# Design review: a helical minibinder for a putative pterin-4-alpha-carbinolamine dehydratase

The target is a putative bacterial pterin-4-alpha-carbinolamine dehydratase. Its binding site consists mainly of a largely hydrophobic helix face and a neighboring strand with its flanking loops. Every structure and outcome described here comes from computational prediction, not measurement.

Target sequence: MQLTEEQINELLRGHPDWARNGDGIERTFEFGSFVAAFGFMSSVALISENLFHHPEWRNVYGTVQIRITDHDAGGISTNDLAWIERVDALL

Starting binder, 87 residues: DDEIDRELAELEPVLRRPIARLLPDLGEDQKERIVAKMLDVARAQLFRIENGEDDEADDEDQERLQRYFRTLIREALAEVEEEAEAQ

The binder starts with helix 1 lying along the target helix and helix 2 covering target F34 and F38. Helix 3 spans target helix and strand, with salt bridges to target E49 and R58. Each variant is compared with the parent sequence, the best design at that point. Mutations always refer to the binder.

## The aromatic patch and the polar rim

I49M/Q66L is predicted to be neutral. Binder I49 touches only target Y61, whereas methionine also reaches F34 and V60 and forms a backbone hydrogen bond to Y61. Binder L66 stays against target W57 but gives up glutamine's hydrogen bond to the P55 backbone. Gain and loss may cancel, and the parent sequence is unchanged.

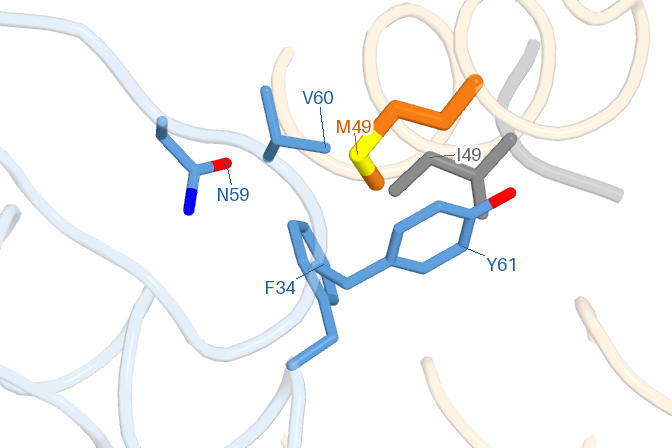
I49M beside target F34, V60 and Y61, with the old side chain gray, the new one orange and target residues blue. The close-ups each come from a single predicted structure, whose polar contacts are dashed; the text counts only contacts that most of the models share.

L65M/L72A/R74Q also makes no appreciable difference by the score. Glutamine replaces the salt bridge to target E49 with a hydrogen bond and packing, which suggests that a charge is dispensable here. Binder position 65 only grazes the target, and position 72 has no lasting contact before or after.

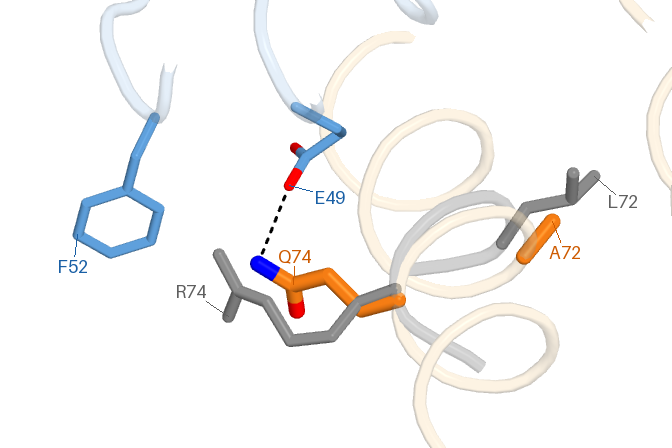
R74Q and L72A, shown with target E49 and F52.

A neutral result is predicted for L23F/I49M/Q62R. Binder F23 adds target N50 to the existing L46 contact, while M49 this time touches only target F34. Binder R62 still lies against target R58 and reaches V60, but it brings like charges together and loses the hydrogen bond to the N59 backbone, possibly offsetting the added packing.

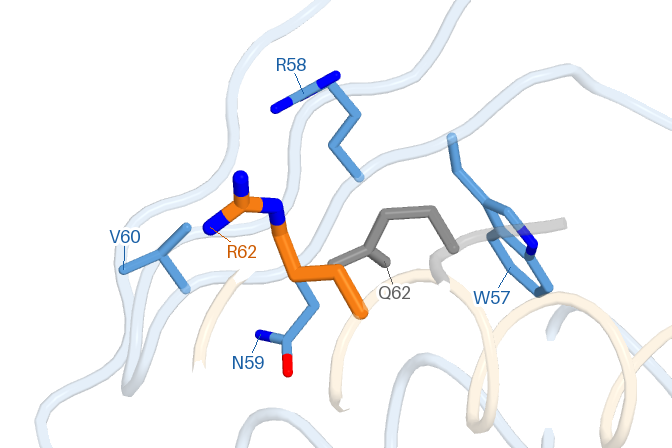
Q62R along target W57, R58, N59 and V60.

L46F/A57M is predicted to be deleterious. The phenylalanine touches target V35 as well as F34, and the methionine meets target N59. Elsewhere, however, binder L15 leaves target F38 and binder I49 leaves target Y61. The extra bulk may shift the binder off these rings, though neither mutation can be blamed individually.

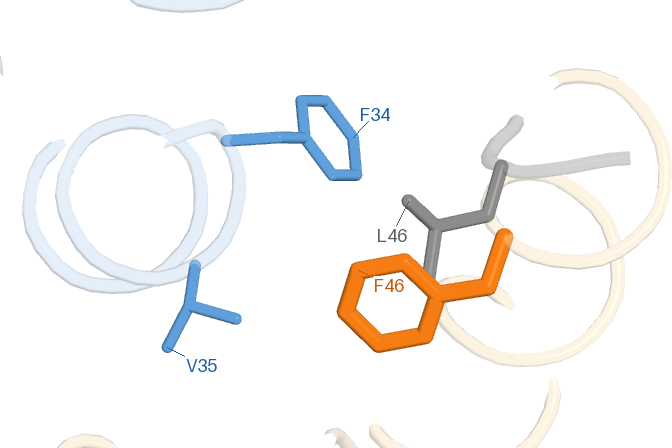
Binder mutation L46F beside target F34 and V35.

E7D/Q62K/R74V is level with the parent sequence by the score. Lysine keeps the packing against target R58 without the hydrogen bond to N59, and binder D59 loses its salt bridge to R58. Valine scarcely reaches target E49, and binder position 7 remains peripheral. These polar links appear expendable here, unless a new contact between binder M38 and target L46 compensates.

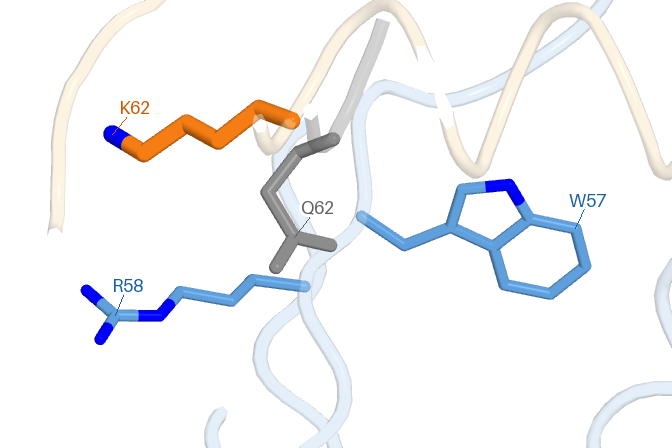
Q62K near target W57 and R58, with the old binder laid onto the new pose.

## The face of the target helix

M38I/L46Y/I73H is predicted to weaken binding. Each new side chain keeps its predecessor's partners, and binder I38 adds target F38. Yet binder L11 and L15 both lose that ring, and binder L23 loses target L46. A displaced helix 1 could be the cause, as could placing polar histidine against target L46.

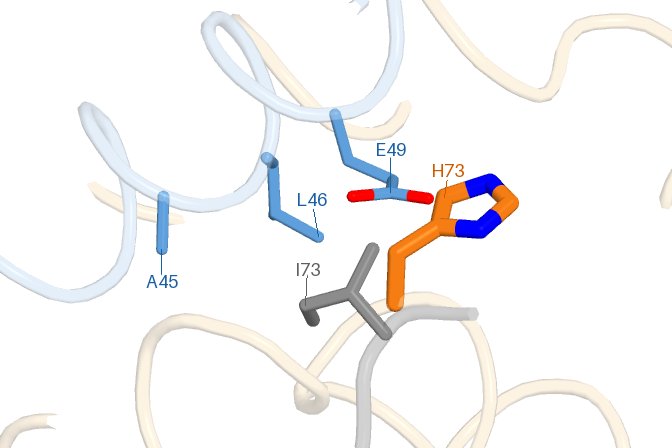
I73H facing target A45, L46 and E49.

L22H/I49M/Q66L is predicted to be beneficial and becomes the parent sequence. Binder H22 retains target L46 and adds I47. As before, binder M49 spreads over target F34, V60 and Y61, and binder L66 rests on target W57. Because I49M/Q66L alone is neutral, L22H makes the difference in this background, plausibly because its ring covers more of the helix.

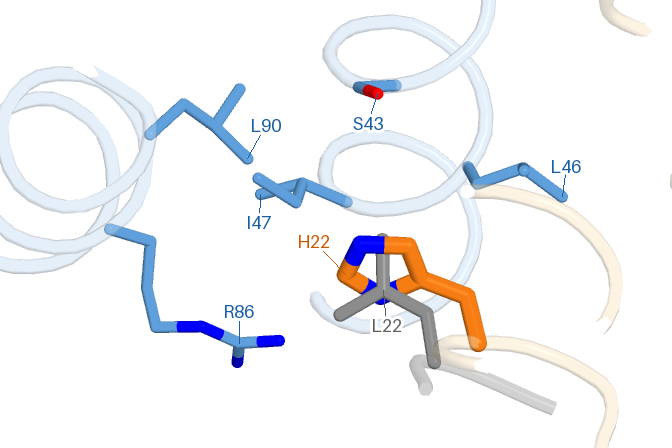
L22H with target S43, L46, I47, R86 and L90.

M49A/L66E/F69L is inferior to this new parent by the score. Alanine keeps target Y61 but cannot reach F34 or V60, and glutamate puts a charge against target W57. Binder F69 sits among target F38, M41, S42, A45 and W57, of which leucine retains only W57. Lost hydrophobic packing is the likely cost, but it cannot be assigned to one mutation.

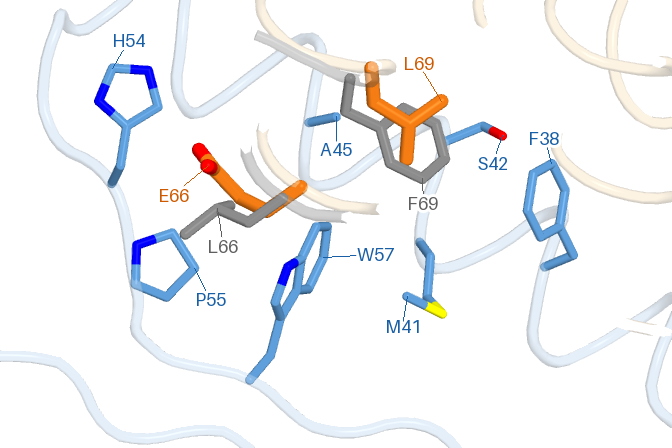
F69L and L66E among target F38, M41, S42, A45 and W57.

On its own, Q45N is predicted to weaken binding. Binder Q45 lies against target F34 while hydrogen bonding to N59, including its backbone. Asparagine keeps the F34 contact but loses those bonds, and binder M38 separates from target S42. An amide one methylene shorter seems unable to bridge the target's helix and strand.

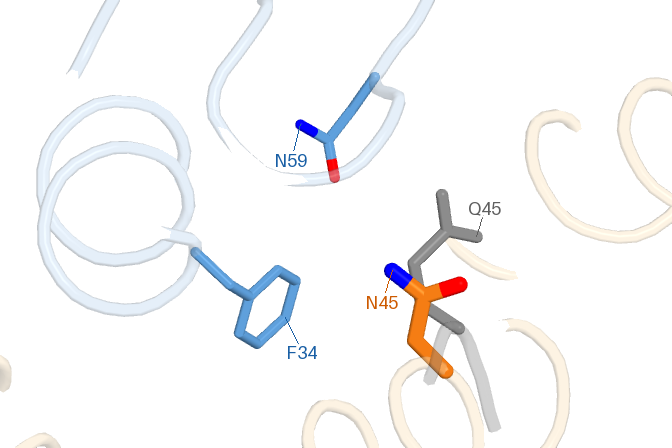
Q45N with target F34 and N59.

The prediction for P18E is neutral, so proline stays. Packing against target S43 gives way to a hydrogen bond with the same serine. Binder L66 and L77 gain contacts while binder V14 loses target V35, apparently an even exchange overall.

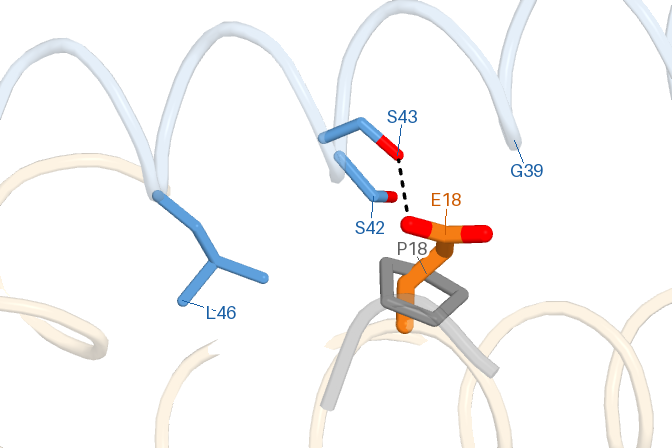
P18E opposite target G39, S42, S43 and L46.

F69L alone is predicted to be deleterious. Leucine touches target A45 and W57 but loses F38, M41 and S42. This isolates one mutation from the earlier triple variant and suggests that hydrophobicity is not enough: the hollow between target F38 and W57 seems to need the breadth of an aromatic ring.

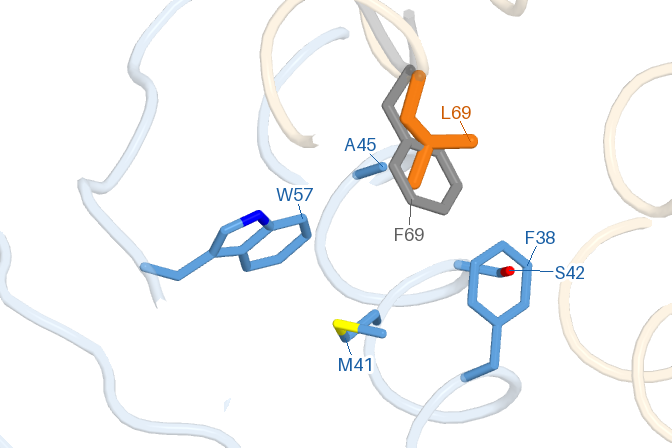
F69L among target F38, M41, S42, A45 and W57.

E10R/M38N/D58W is far inferior by the score. The binder cannot be placed reliably, so there are no new contacts to interpret. In the parent sequence, E10 touches target V35, M38 touches target S42, and D58 forms a salt bridge with target R58. Removing the acids or making position 38 polar could each contribute.

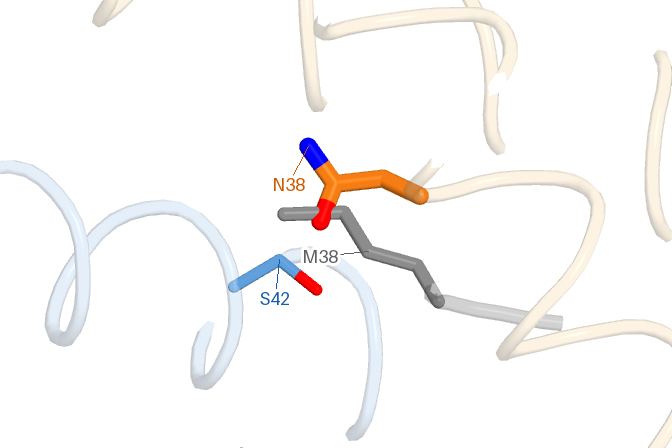
M38N, shown with target S42.

M38I by itself is predicted to weaken binding greatly. Methionine rests against target S42, whereas isoleucine only brushes S42 and F38. Binder V14 and L15 also lose target V35 and F38, respectively. L15 loses the same contact in the earlier variant containing M38I, so a side chain branched near the backbone may disturb how helix 1 is seated.

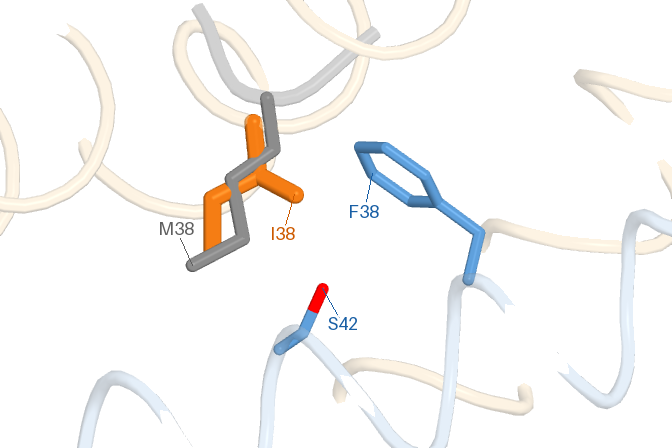
M38I near target F38 and S42.

I34L/R74Q is superior by the score, and both mutations are carried forward. Binder Q74 keeps the packing against target E49 without the salt bridge, while position 34 has no persistent target contact as either residue. Binder V14 and M38 even lose contacts, so the interface does not explain the gain. R74Q appears earlier in a neutral variant, which hints at an internal packing effect of I34L, but no variant isolates it.

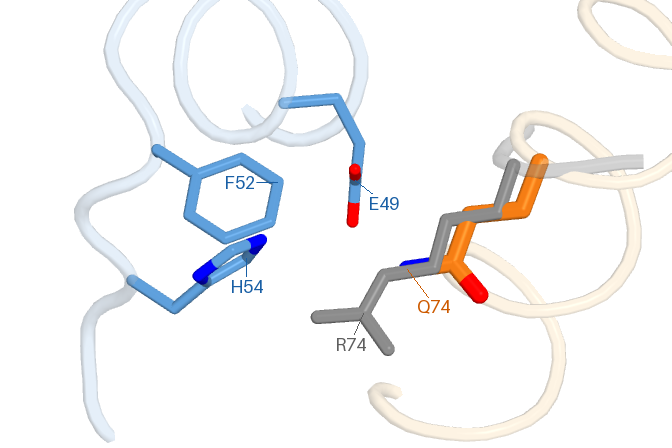
R74Q beside target E49, F52 and H54.

P18V is predicted to strengthen binding and joins the parent sequence. The contact at this position moves from target S43 to S42, and binder H22 picks up S43. A compact nonpolar side chain may fit well over these small residues, and replacing proline may also regularize helix 1. Proline removal is unlikely to be the whole reason, since P18E is neutral in the preceding parent.

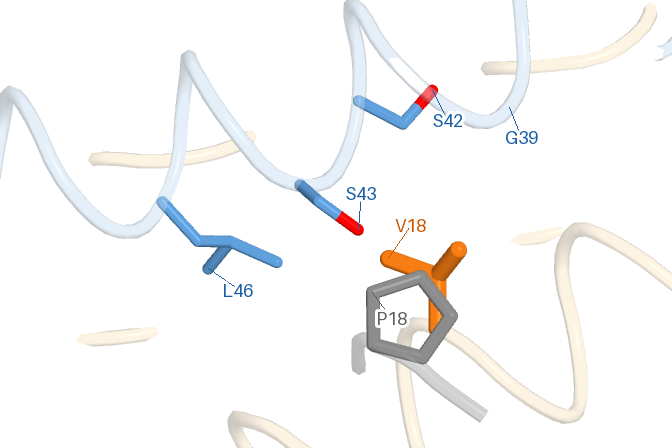
P18V opposite target G39, S42, S43 and L46.

## The target strand around R58 and N59

Q62S/F69I is predicted to be deleterious. Serine hydrogen bonds to target R58 in place of the N59 backbone. Isoleucine only skims target F38 and W57, giving up phenylalanine's packing against F38, S42 and A45. Binder R48 and D54 also lose their links to the strand. Given the F69L result, losing the ring probably contributes, though Q62S may too.

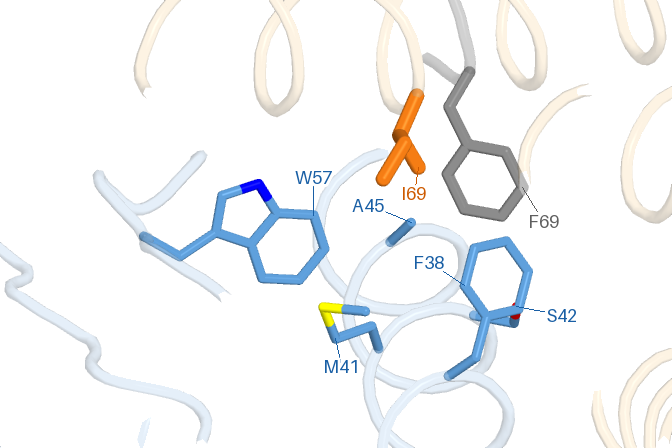
F69I among target F38, M41, S42, A45 and W57.

Q62S/L65M is inferior by the score. Methionine gains target M41, but serine again lacks the hydrogen bond to the target N59 backbone. Binder R48 loses its own bond to that backbone, and binder D54 its salt bridge to target R58. These shared losses point toward Q62S without isolating it. Arginine and lysine at position 62 also drop the N59 bond, in neutral variants of the starting binder, so length may matter more than that bond.

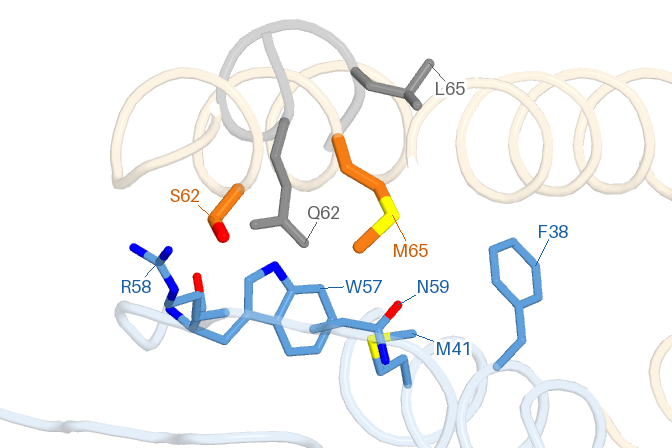
Q62S and L65M with target M41, W57, R58 and N59.

Q45Y is predicted to be strongly deleterious. Tyrosine still touches target F34 and hydrogen bonds to N59, so its own contacts do not explain the drop. Nearby, binder A42 loses target F34 and binder R48 loses the target N59 backbone, while helix 1 gains contacts with target G39 and L90. The large ring may force the binder into a less favorable position.

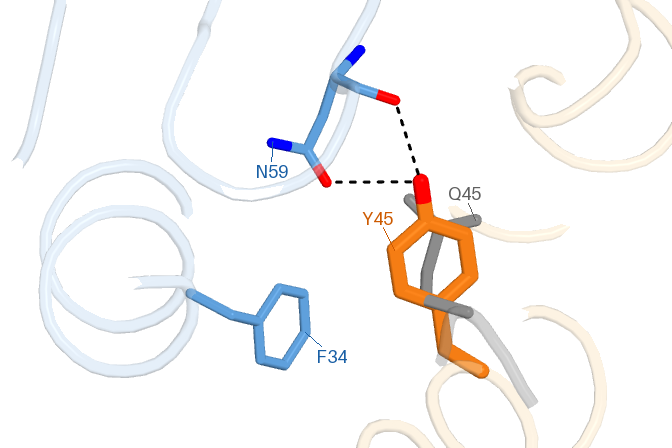
Q45Y with target F34 and N59.

E63R is predicted to leave binding essentially unchanged and is not retained. Neither side chain makes a stable target contact, which probably explains the tolerance for a charge reversal. Binder E10 loses target V35 and binder D58 loses its salt bridge, but binder R48 also moves away from the like charge of target R58.

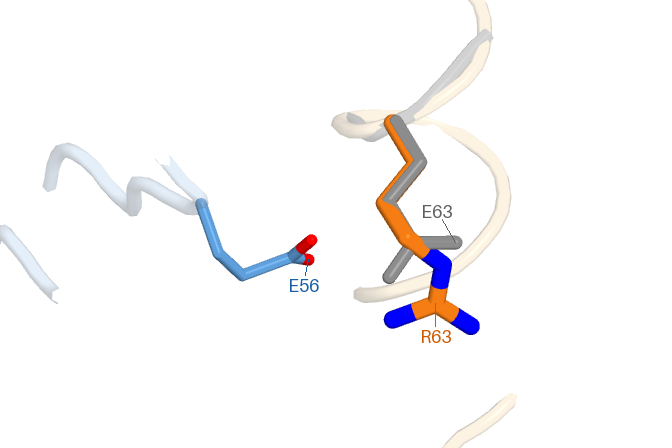
E63R, shown with target E56.

## The whole interface

The best design carries P18V/L22H/I34L/I49M/Q66L/R74Q. It is far superior to the starting binder by the score, and its interface is predicted with confidence.

Final binder: DDEIDRELAELEPVLRRVIARHLPDLGEDQKERLVAKMLDVARAQLFRMENGEDDEADDEDQERLLRYFRTLIQEALAEVEEEAEAQ

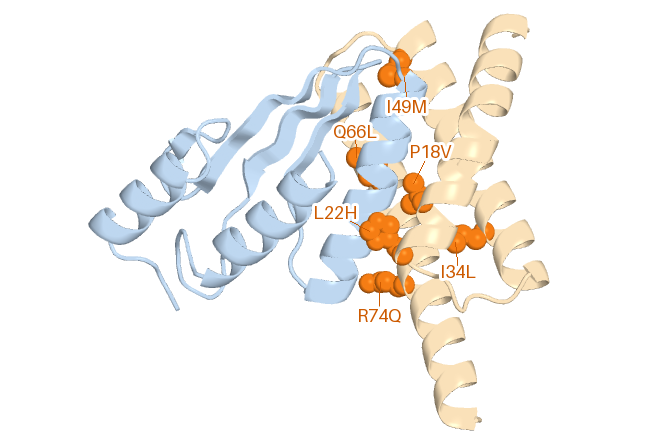
The final complex, with the target pale blue, the binder pale orange and side chains that differ from the start as orange spheres.

The predictions favor a binder that covers the target's aromatic residues closely. Binder L11, L15, V41 and A42 surround target F38, binder L46 and M49 cover target F34, and binder L66 lies on target W57. Position 69 prefers phenylalanine to leucine or isoleucine. Position 38 strongly prefers methionine to isoleucine, although M38 has no regular target contact in the final model and may act by supporting the helices. Along the target helix, the favored residues are a compact valine at 18 and histidine at 22, with nonpolar L23 and I73 against target L46. Leucine at 34 and glutamine at 74 are supported only as a pair.

Along the target strand, the predictions favor polar side chains of suitable length. Glutamine at binder position 45 bridges target F34 and N59, a long side chain at 62 lies against target R58, and binder D54, D58 and D59 pair with that arginine, although individual salt bridges appear dispensable. The clearest changes to avoid are isoleucine at 38, a shorter or much bulkier residue at 45, and loss of the ring at 69. Serine at 62 and aromatic residues at binder position 46 also look unfavorable, though that evidence comes only from combined mutations.